# Fitting a nanobody to a polyhydroxyalkanoic acid system protein

How does a binder cover oily side chains when charged ones stand right beside them? That is the problem posed by this site on a polyhydroxyalkanoic acid system protein from an Oceanospirillaceae bacterium. Its helices and loops mix methionine and leucine with lysine, arginine and glutamate. Burying hydrocarbon generally helps binding, while burying a charge without a partner is costly.

Target sequence: MAKVSIQYPHQLTLNEAREAAEHFAEKLHAKLAVNYSWQGDTMQLERQGVRGALILAPGQVTIELQLNMMLTPMQGQIEAEIRRQLEKYLG

Starting nanobody: QVQLQESGGGLVQAGGSLRLSCAASRSLAYGTILNWYRQPPGMQRELVATIHGDDTANYADSVKGRFTISRDRARNTVYLQMNSLKPEDTGVYYCNALNILLRELELSDYWGQGTQVTVSS

Predicted structure:
């Protein structure tokens, strides 16, 4: 499995970051069939081909994904798009 | 809307070969990822092979060197050539088409009804 690990700084409060993450997750669910659930300040993510987590901390969000063989060739594109989305929601 | 129909399954002795076909009801976008999955008896469905829009192919470790995924774009058909079959290859084989538009966060996902493959010892 290919792995994506991103640490992205933000200037939001933890509550604001959680709201942004929830809105992003709702869009992922609606458009990419990603299921999500919260465990404390960690959002678990799962869909066909992807398993991972979005971890909230003061001043930083961490995203960790495992990609199956279907999506492994797209690892660079997925990482780039995640960084673009993080800038959109947290920037 | 795309409809997928698998064919070519059946009963075969260990060491034998089968060729599965998956016909699409219309032409698929070039960025579409095409997959073969299988569901062994009493087990969860598992990914077997993938072919990307640029014809790059990937395989589960359990089938590498024995199975080959390919496509005929003119016939809108994806194939899975299965050689050196083992009883553990027994299961229902499903064709799947997945189109992911990452920048638009859009997904289109289509499944066939499956075709049974049984490999006897």
């Amino acid at each position: 499995m290919a792995k994506v690990s991103i640490q992205y700084p933000h200037q939001l409060t933890l509550n604001e970051a959680r709201e942004a993450a929830e809105h992003f997750a709702e869009k992922l669910h609606a458009k990419l069939a990603v299921n999500y659930s919260w465990q404390g300040d960690t959002m678990q993510l799962e869909r066909q081909g992807v398993r991972g987590a979005l971890i909230l901390a003061p001043g930083q969000v961490t995203i960790e994904l495992q990609l199956n063989m279907m999506l492994t060739p797209m690892q660079g594109q997925i990482e780039a798009e995640i960084r673009r989305q993080l800038e959109k929601y947290l920037g | 809307q795309v409809q997928l129909q698998e064919s070519g399954g059946g009963l075969v002795q260990a060491g034998g070969s089968l060729r599965l076909s998956c016909a699409a009801s219309r032409s698929l976008a070039y960025g579409t990822i095409l997959n073969w999955y299988r569901q062994p008896p009493g087990m969860q469905r598992e990914l077997v092979a993938t072919i990307h829009g640029d014809d790059t192919a990937n395989y589960a470790d359990s089938v590498k060197g024995r199975f080959t995924i390919s496509r005929d774009r003119a016939r809108n058909t994806v194939y899975l050539q299965m050689n050196s079959l083992k009883p553990e290859d027994t299961g229902v084989y499903y064709c799947n088409a997945l189109n992911i538009l990452l920048r638009e966060l859009e997904l289109s996902d289509y499944w066939g009804q499956g075709t049974q493959v049984t490999v006897s010892s």

Numbering runs sequentially along each chain and follows no antibody scheme. All structures and changes in binding here are computed predictions, not measurements.

At the start, the nanobody's first two binding loops, CDR1 and CDR2, gather around target Met69 and Met70. Its third loop, CDR3, reaches across to the helices carrying target Leu32 and Ile78, and its framework residue Tyr37 hydrogen-bonds to target Gln48.

Every change is made in the binder. Each variant is built on and compared with the baseline, the best design so far, and its changes are carried forward only if it improves on that baseline.

## Beside the target's Met69 and Met70

If we introduce N58F and N96L, should we expect the binder to improve?

Result: No, expect a large decline. Binder Asn58 rests on target Met69 in the baseline, while Asn96 has no consistent contact. The variant has no reliable pose, so we cannot tell whether the new ring or the new leucine is responsible.

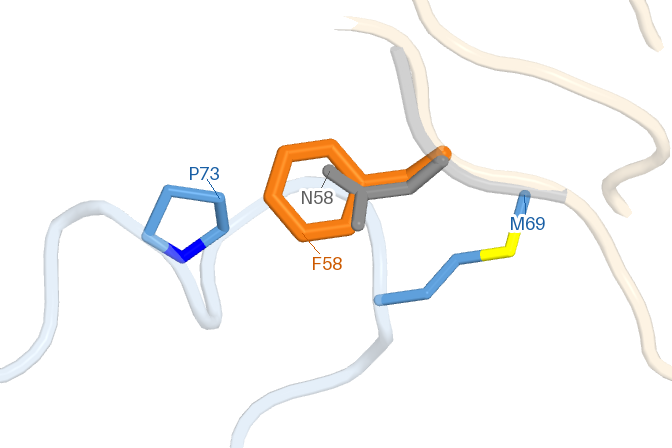
N58F near target Met69 and Pro73, with the variant overlaid on the baseline pose, the old side chain gray, the new one orange and target residues blue. In every panel, a dashed line is a polar contact in that particular model; the discussion ignores those that don't recur across predictions.

Is L98F a favourable change for binding the target?

Result: No, it is predicted to be very unfavourable. Binder Leu98 lies against target Met70, and with phenylalanine there no dependable pose emerges. Aromatic rings often pair well with methionine, but this baseline may be unable to accommodate the extra bulk.

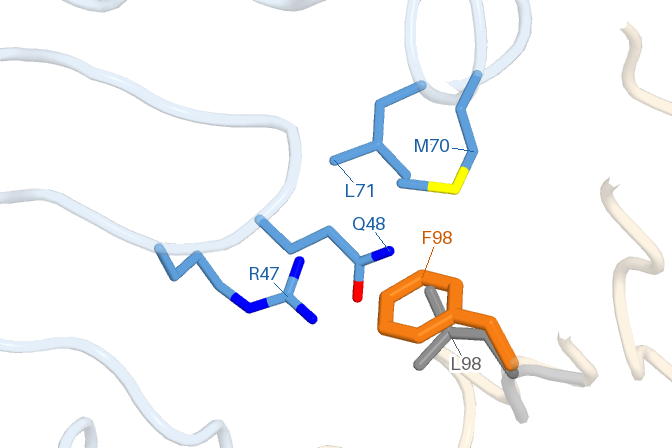
L98F overlaid on the baseline pose, with target Arg47, Gln48, Met70 and Leu71.

## CDR2 and the helix-facing side of CDR3

With N58D and L105I, would you call the binder stronger or weaker?

Result: Much weaker, by prediction. In the baseline, binder Asn58 meets target Met69, and Leu105 meets target Lys27, Lys31 and Leu32. The variant's placement is uncertain. Aspartate brings charge to a nonpolar neighbour and isoleucine branches closer to the backbone, so either could spoil the fit.

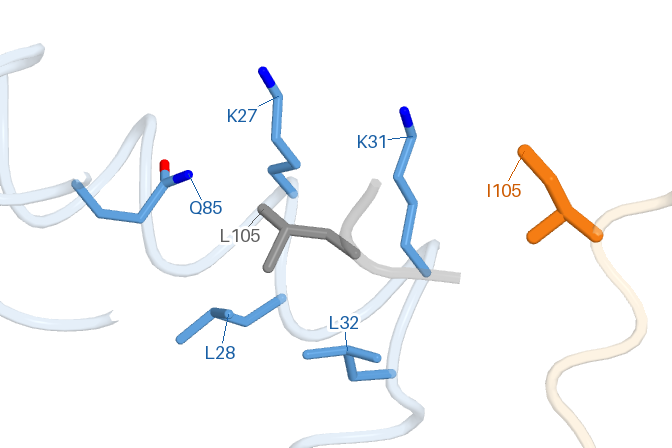
L105I overlaid on the baseline pose, with target Lys27, Leu28, Lys31, Leu32 and Gln85.

Is binding gained or reduced with Y59G and L105F?

Result: Gained, in the prediction, and both changes enter the baseline. Binder Phe105 keeps the leucine's contacts with target Lys27, Lys31 and Leu32 and also reaches Phe24 and Gln85. Position 59 only grazes target Met69 before and after, while binder Thr50 now settles against that methionine. A broad ring plausibly suits the hydrocarbon stems of the lysines and the nonpolar residues nearby, though its effect cannot be separated from the glycine's.

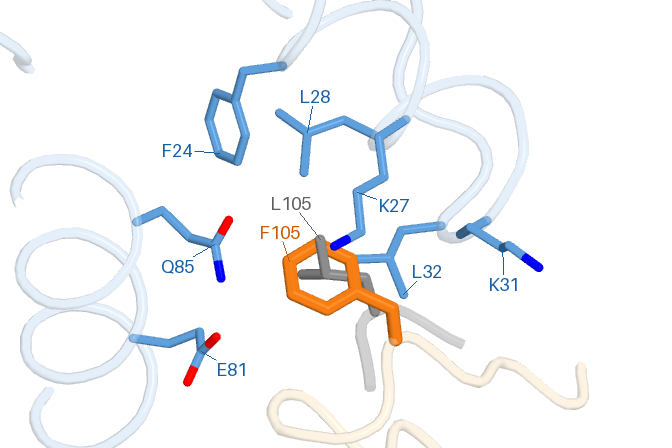
L105F among target Phe24, Lys27, Leu28, Lys31, Leu32, Glu81 and Gln85.

If you try N58K and F105G, what outcome do you anticipate?

Result: A steep predicted decline. Binder Gly105 holds none of the ring's contacts, and Lys58 merely brushes target Met69 and Pro73. The binder shifts, picking up contacts with target Met74 and Ile78 but losing others, including the hydrogen bond from its Tyr37 to target Gln48. The missing ring and the added charge are both plausible causes.

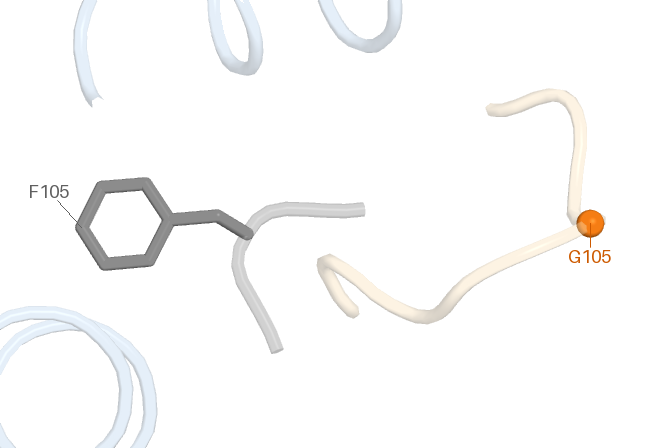
F105G with the old binder overlaid on the new pose, where no target residue is near enough to be drawn.

Should we expect G59A and R103L to improve the binder?

Result: No, expect a large decline. Binder Gly59 hardly meets target Met69, and Arg103 lies against target Arg84. Removing that pairing of positive charges looks attractive, yet the variant has no reliable pose. The arginine may offer useful packing, or position 59 may need glycine's flexibility.

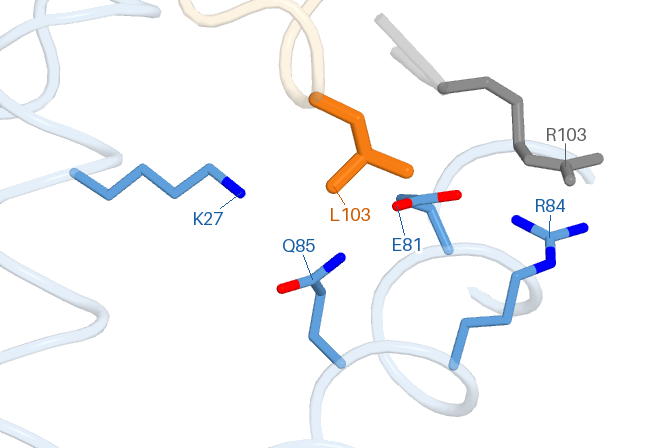
R103L overlaid on the baseline pose, with target Lys27, Glu81, Arg84 and Gln85.

## The methionine patch and the flanks of CDR3

Are N35L and N58E favourable changes?

Result: No, the prediction is strongly unfavourable. Binder Asn35 and Asn58 contact target Met70 and Met69 respectively, and the variant finds no convincing pose. Glutamate gains no charge partner from a methionine, while leucine at 35 gives up the hydrogen-bonding ability of an amide. Either might matter.

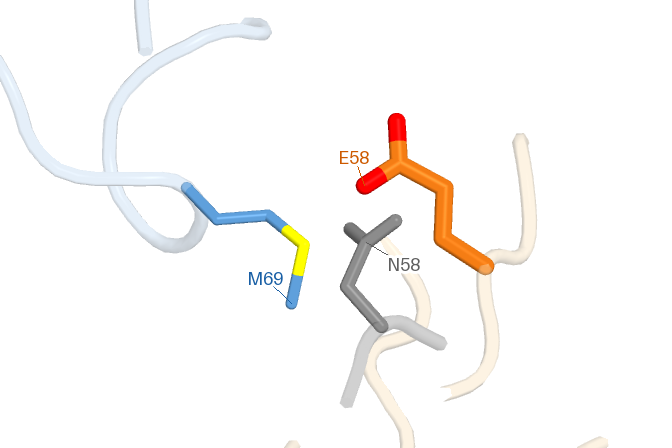
N58E beside target Met69.

Do F105Y and L107T make a stronger or a weaker binder?

Result: A far weaker one is predicted. Binder Phe105 and Leu107 both cover target Leu32 in the baseline, whereas the variant cannot be placed with confidence. Each change adds a hydroxyl, which may be costly to bury on this nonpolar surface, and threonine also shortens the reach.

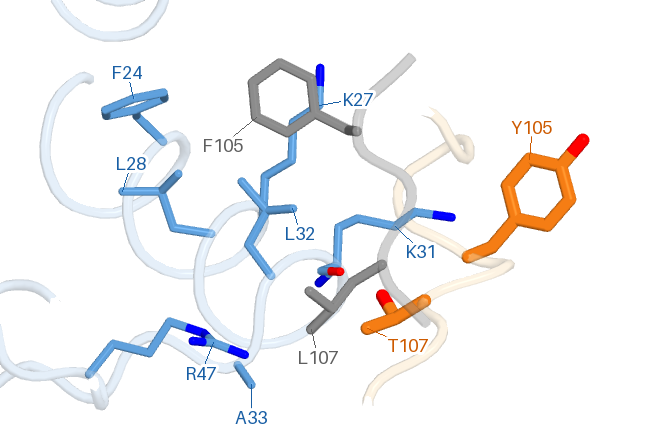
F105Y and L107T overlaid on the baseline pose, with target residues including Phe24, Lys27, Lys31 and Leu32.

Is binding gained or reduced with H52V and L102K?

Result: Sharply reduced, by prediction. Binder His52 hydrogen-bonds to the backbone of target Met70 and touches Pro73, while Leu102 nestles among target Met74, Gln77, Ile78 and Glu81. No dependable pose remains. Valine's side chain cannot make that hydrogen bond, and lysine, despite the nearby glutamate, brings charge to a partly oily patch.

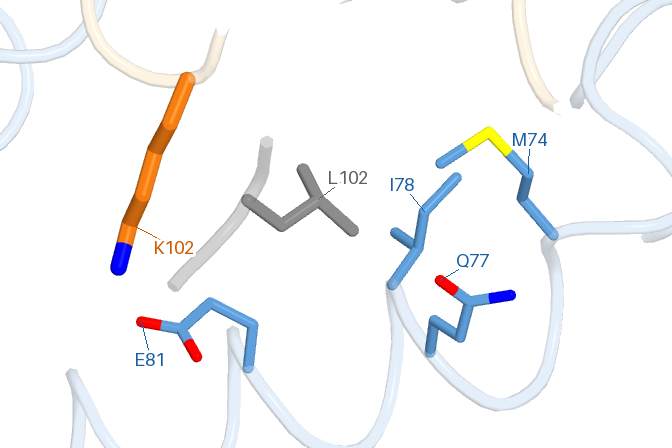
L102K overlaid on the baseline pose, with target Met74, Gln77, Ile78 and Glu81.

What outcome do you anticipate from L107F?

Result: Essentially no predicted change, so the baseline stays. Binder Leu107 touches target Leu32, but Phe107 lies against target Val50, Leu65 and Ile82 in a different pose. The ring finds nonpolar company there without an overall advantage, and the move makes this a poor test of its fit beside Leu32.

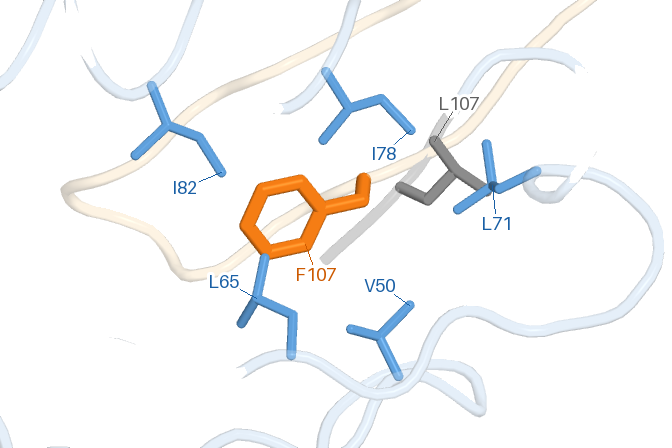
L107F with the old binder overlaid on the new pose, showing target Val50, Leu65, Leu71, Ile78 and Ile82.

If we introduce H52D and R103Y, should we expect an improvement?

Result: No, expect a severe decline. The variant replaces binder His52, bonded to the backbone of target Met70, and Arg103, which neighbours target Arg84. Its pose is unreliable. Aspartate cannot ordinarily donate a hydrogen bond as histidine can, but the tyrosine may also contribute to the loss.

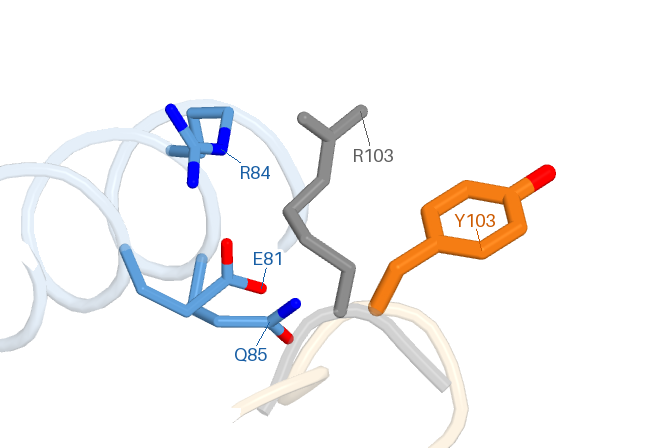
R103Y near target Glu81, Arg84 and Gln85.

Are F105P and L107P favourable for binding?

Result: No, they are predicted to be highly unfavourable. Binder Phe105 and Leu107 cover the surface around target Leu32, and the variant has no convincing pose. Prolines reach less far and restrict the backbone, so they probably alter both the packing and the shape of CDR3.

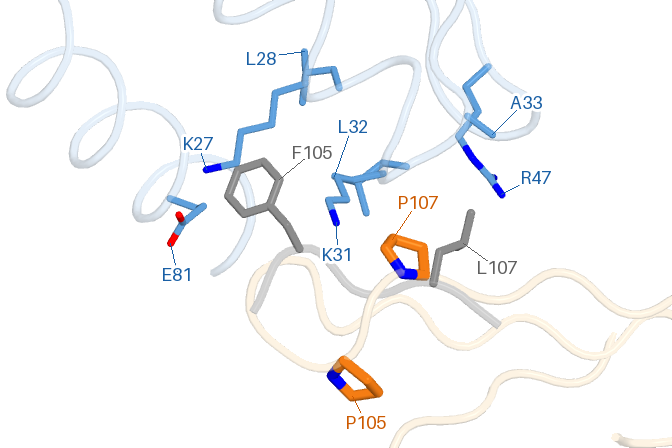
F105P and L107P overlaid on the baseline pose, with target residues including Lys27, Leu28, Lys31 and Leu32.

## From target Pro73 across to Leu32

With N58L, would you call the binder stronger or weaker?

Result: Stronger, by prediction, and Leu58 joins the baseline. Where binder Asn58 touches target Met69, the leucine touches both Met69 and Pro73. Replacing an amide with hydrocarbon of similar size probably suits these nonpolar partners. The earlier phenylalanine, aspartate, lysine and glutamate here fit a preference for modest size and no charge, although each came with a second change.

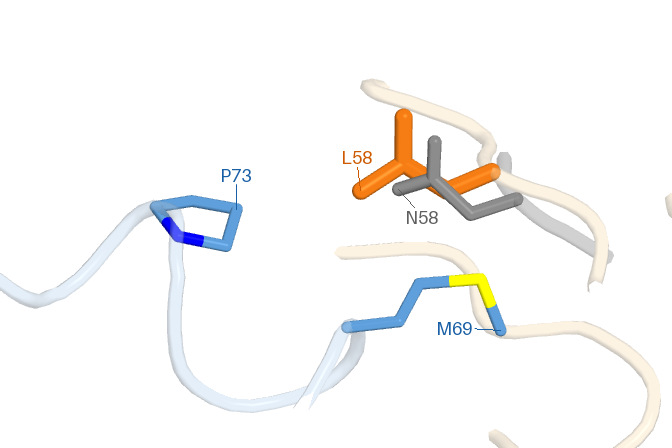
N58L beside target Met69 and Pro73.

Is binding gained or reduced with L98F and L107F together?

Result: Gained, in the prediction, and both are carried forward. Binder Phe98 keeps target Met70 and adds Arg47, while Phe107 extends from target Leu32 to Lys31 and Ala33. Binder Ile100 gains target Met74 and Phe105 gains Leu28, although binder Tyr37 and Trp111 lose their packing against target Gln48.

On earlier baselines, L98F alone gives a large predicted loss and L107F alone no gain. The rings may support each other, or they may depend on changes adopted since, such as Leu58.

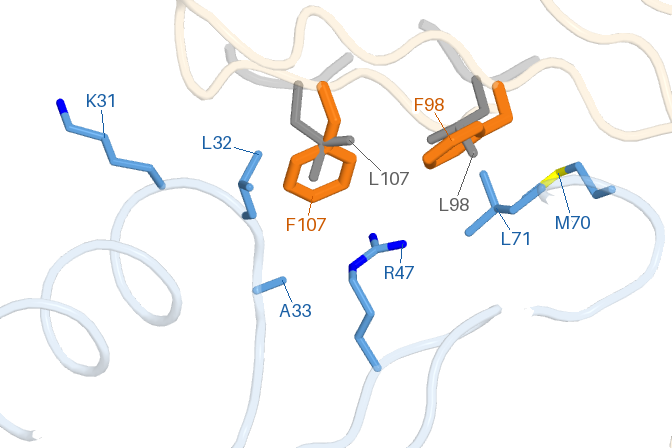
L98F and L107F with target Lys31, Leu32, Ala33, Arg47, Met70 and Leu71.

If you try I33L, what outcome do you anticipate?

Result: A predicted decline. Isoleucine and leucine at binder position 33 both contact target Met70, so the contacts do not explain the loss. The two differ only in branching, which suggests that exact shape matters here.

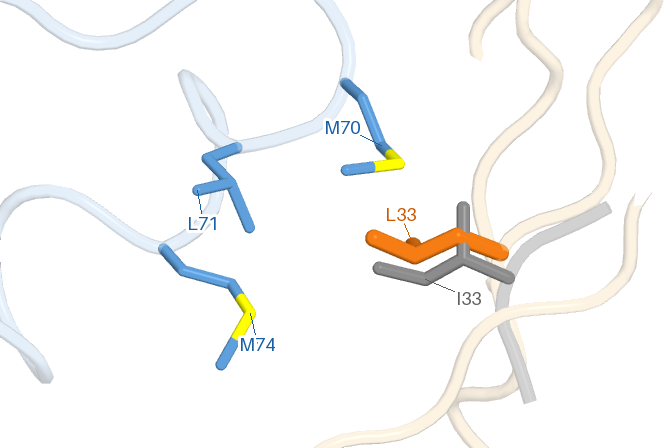
I33L near target Met70, Leu71 and Met74.

Should we expect N35I and L102M to improve the binder?

Result: No, expect a large decline. Binder position 35 goes from contacting target Met70 to skimming Leu71. Position 102 leaves the patch around target Met74 and Ile78 for Lys27, Leu28 and Gln85. As the pose shifts, some new contacts form, but binder Ile33 loses target Met70 and binder Leu47 and Thr50 lose Met69. Hydrophobic replacements apparently do not guarantee the same fit.

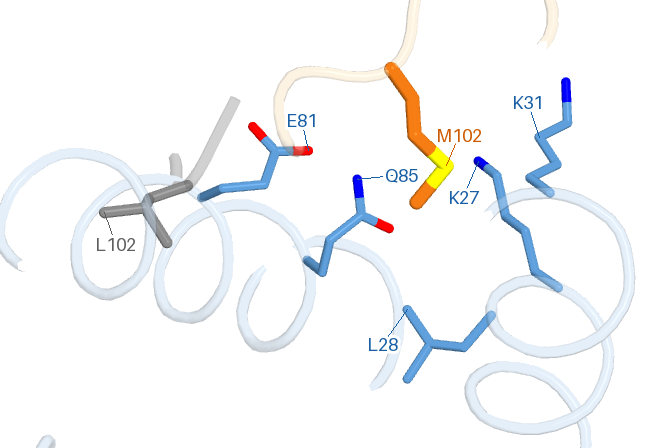
L102M with the old binder overlaid on the new pose, showing target Lys27, Leu28, Lys31, Glu81 and Gln85.

Are I33F and F107M favourable changes?

Result: No, they are predicted to be unfavourable. Binder Phe33 adds target Met74 to its Met70 contact, but Met107 keeps only target Leu32, giving up Lys31 and Ala33. Binder Phe105 gains target Glu81, while binder Leu47 loses Met70 and Leu58 loses Pro73. The reduced coverage at 107 and a changed fit at 33 could both contribute.

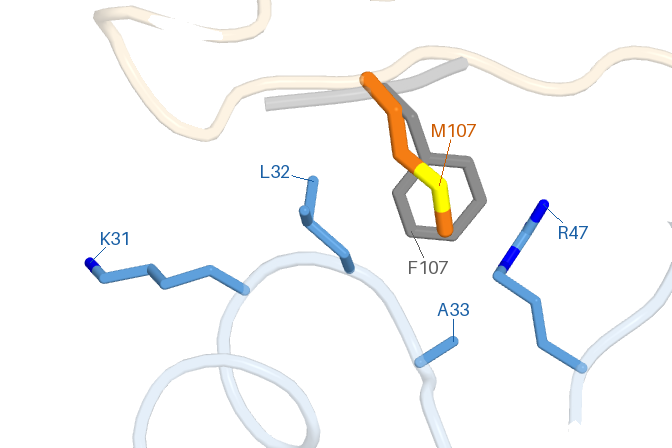
F107M beside target Lys31, Leu32, Ala33 and Arg47.

Do I33P and I100E make a stronger or a weaker binder?

Result: Much weaker, by prediction. Binder Ile33 rests on target Met70 and Ile100 bridges target Leu32 and Met74, but the variant has no reliable pose. Proline may distort CDR1, and glutamate would place a charge between nonpolar side chains.

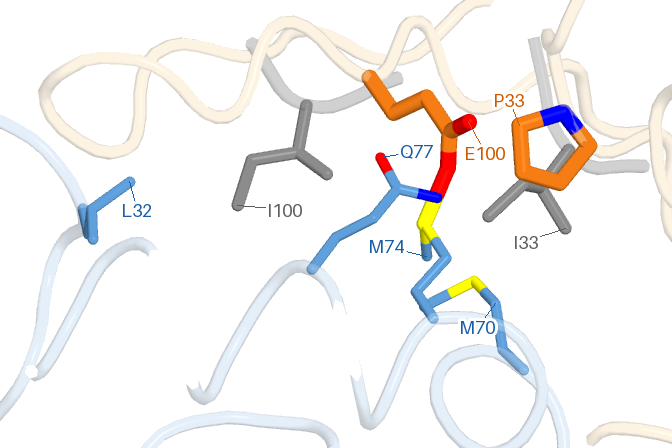
I33P and I100E overlaid on the baseline pose, with target Leu32, Met70, Met74 and Gln77.

## What this target wants from a binder

The best design carries N58L, Y59G, L98F, L105F and L107F. It is predicted to bind far better than the starting nanobody, with a confidently modelled interface.

Its sequence: QVQLQESGGGLVQAGGSLRLSCAASRSLAYGTILNWYRQPPGMQRELVATIHGDDTALGADSVKGRFTISRDRARNTVYLQMNSLKPEDTGVYYCNAFNILLREFEFSDYWGQGTQVTVSS

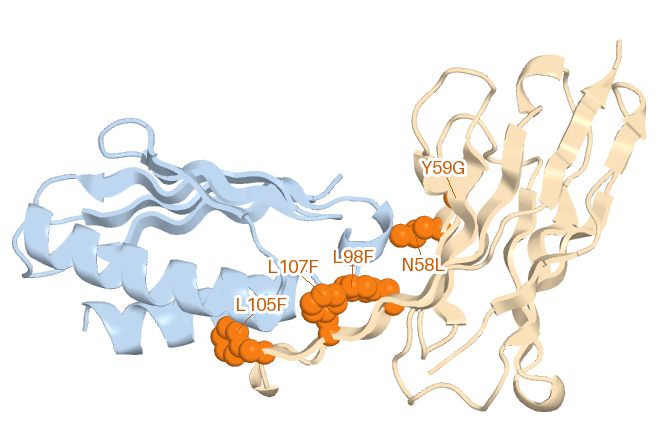
The final complex, with the target pale blue, the binder pale orange and side chains that differ from the start shown as orange spheres.

The predictions favour close, uncharged packing around target Met69, Met70 and Pro73, supplied by binder Ile33, Asn35, Leu47, Thr50 and Leu58, with His52 hydrogen-bonding to the Met70 backbone. Single changes support leucine over asparagine at 58 and isoleucine over leucine at 33.

In CDR3, they favour phenylalanine at 105 against the target surface formed by Phe24, Lys27, Leu28, Lys31 and Leu32. In this setting they also favour paired phenylalanines at 98 and 107, reaching target Arg47 and Met70 on one side and Lys31 to Ala33 on the other. Aliphatic Ile100 and Leu102 cover the surface around target Met74. Gly59 accompanies an improvement, but its own role is unresolved.

The predictions discourage charge at binder positions 52, 58, 100 and 102, prolines at the contact positions tried, and smaller or more polar residues at 105 and 107. They also give no support to replacing Asn35 or Arg103, despite the latter's like-charged neighbour. These warnings come from paired changes, so they apply most firmly to the combinations tested. Overall, the predictions favour nonpolar side chains whose shapes fit both the target and their neighbours in the binder.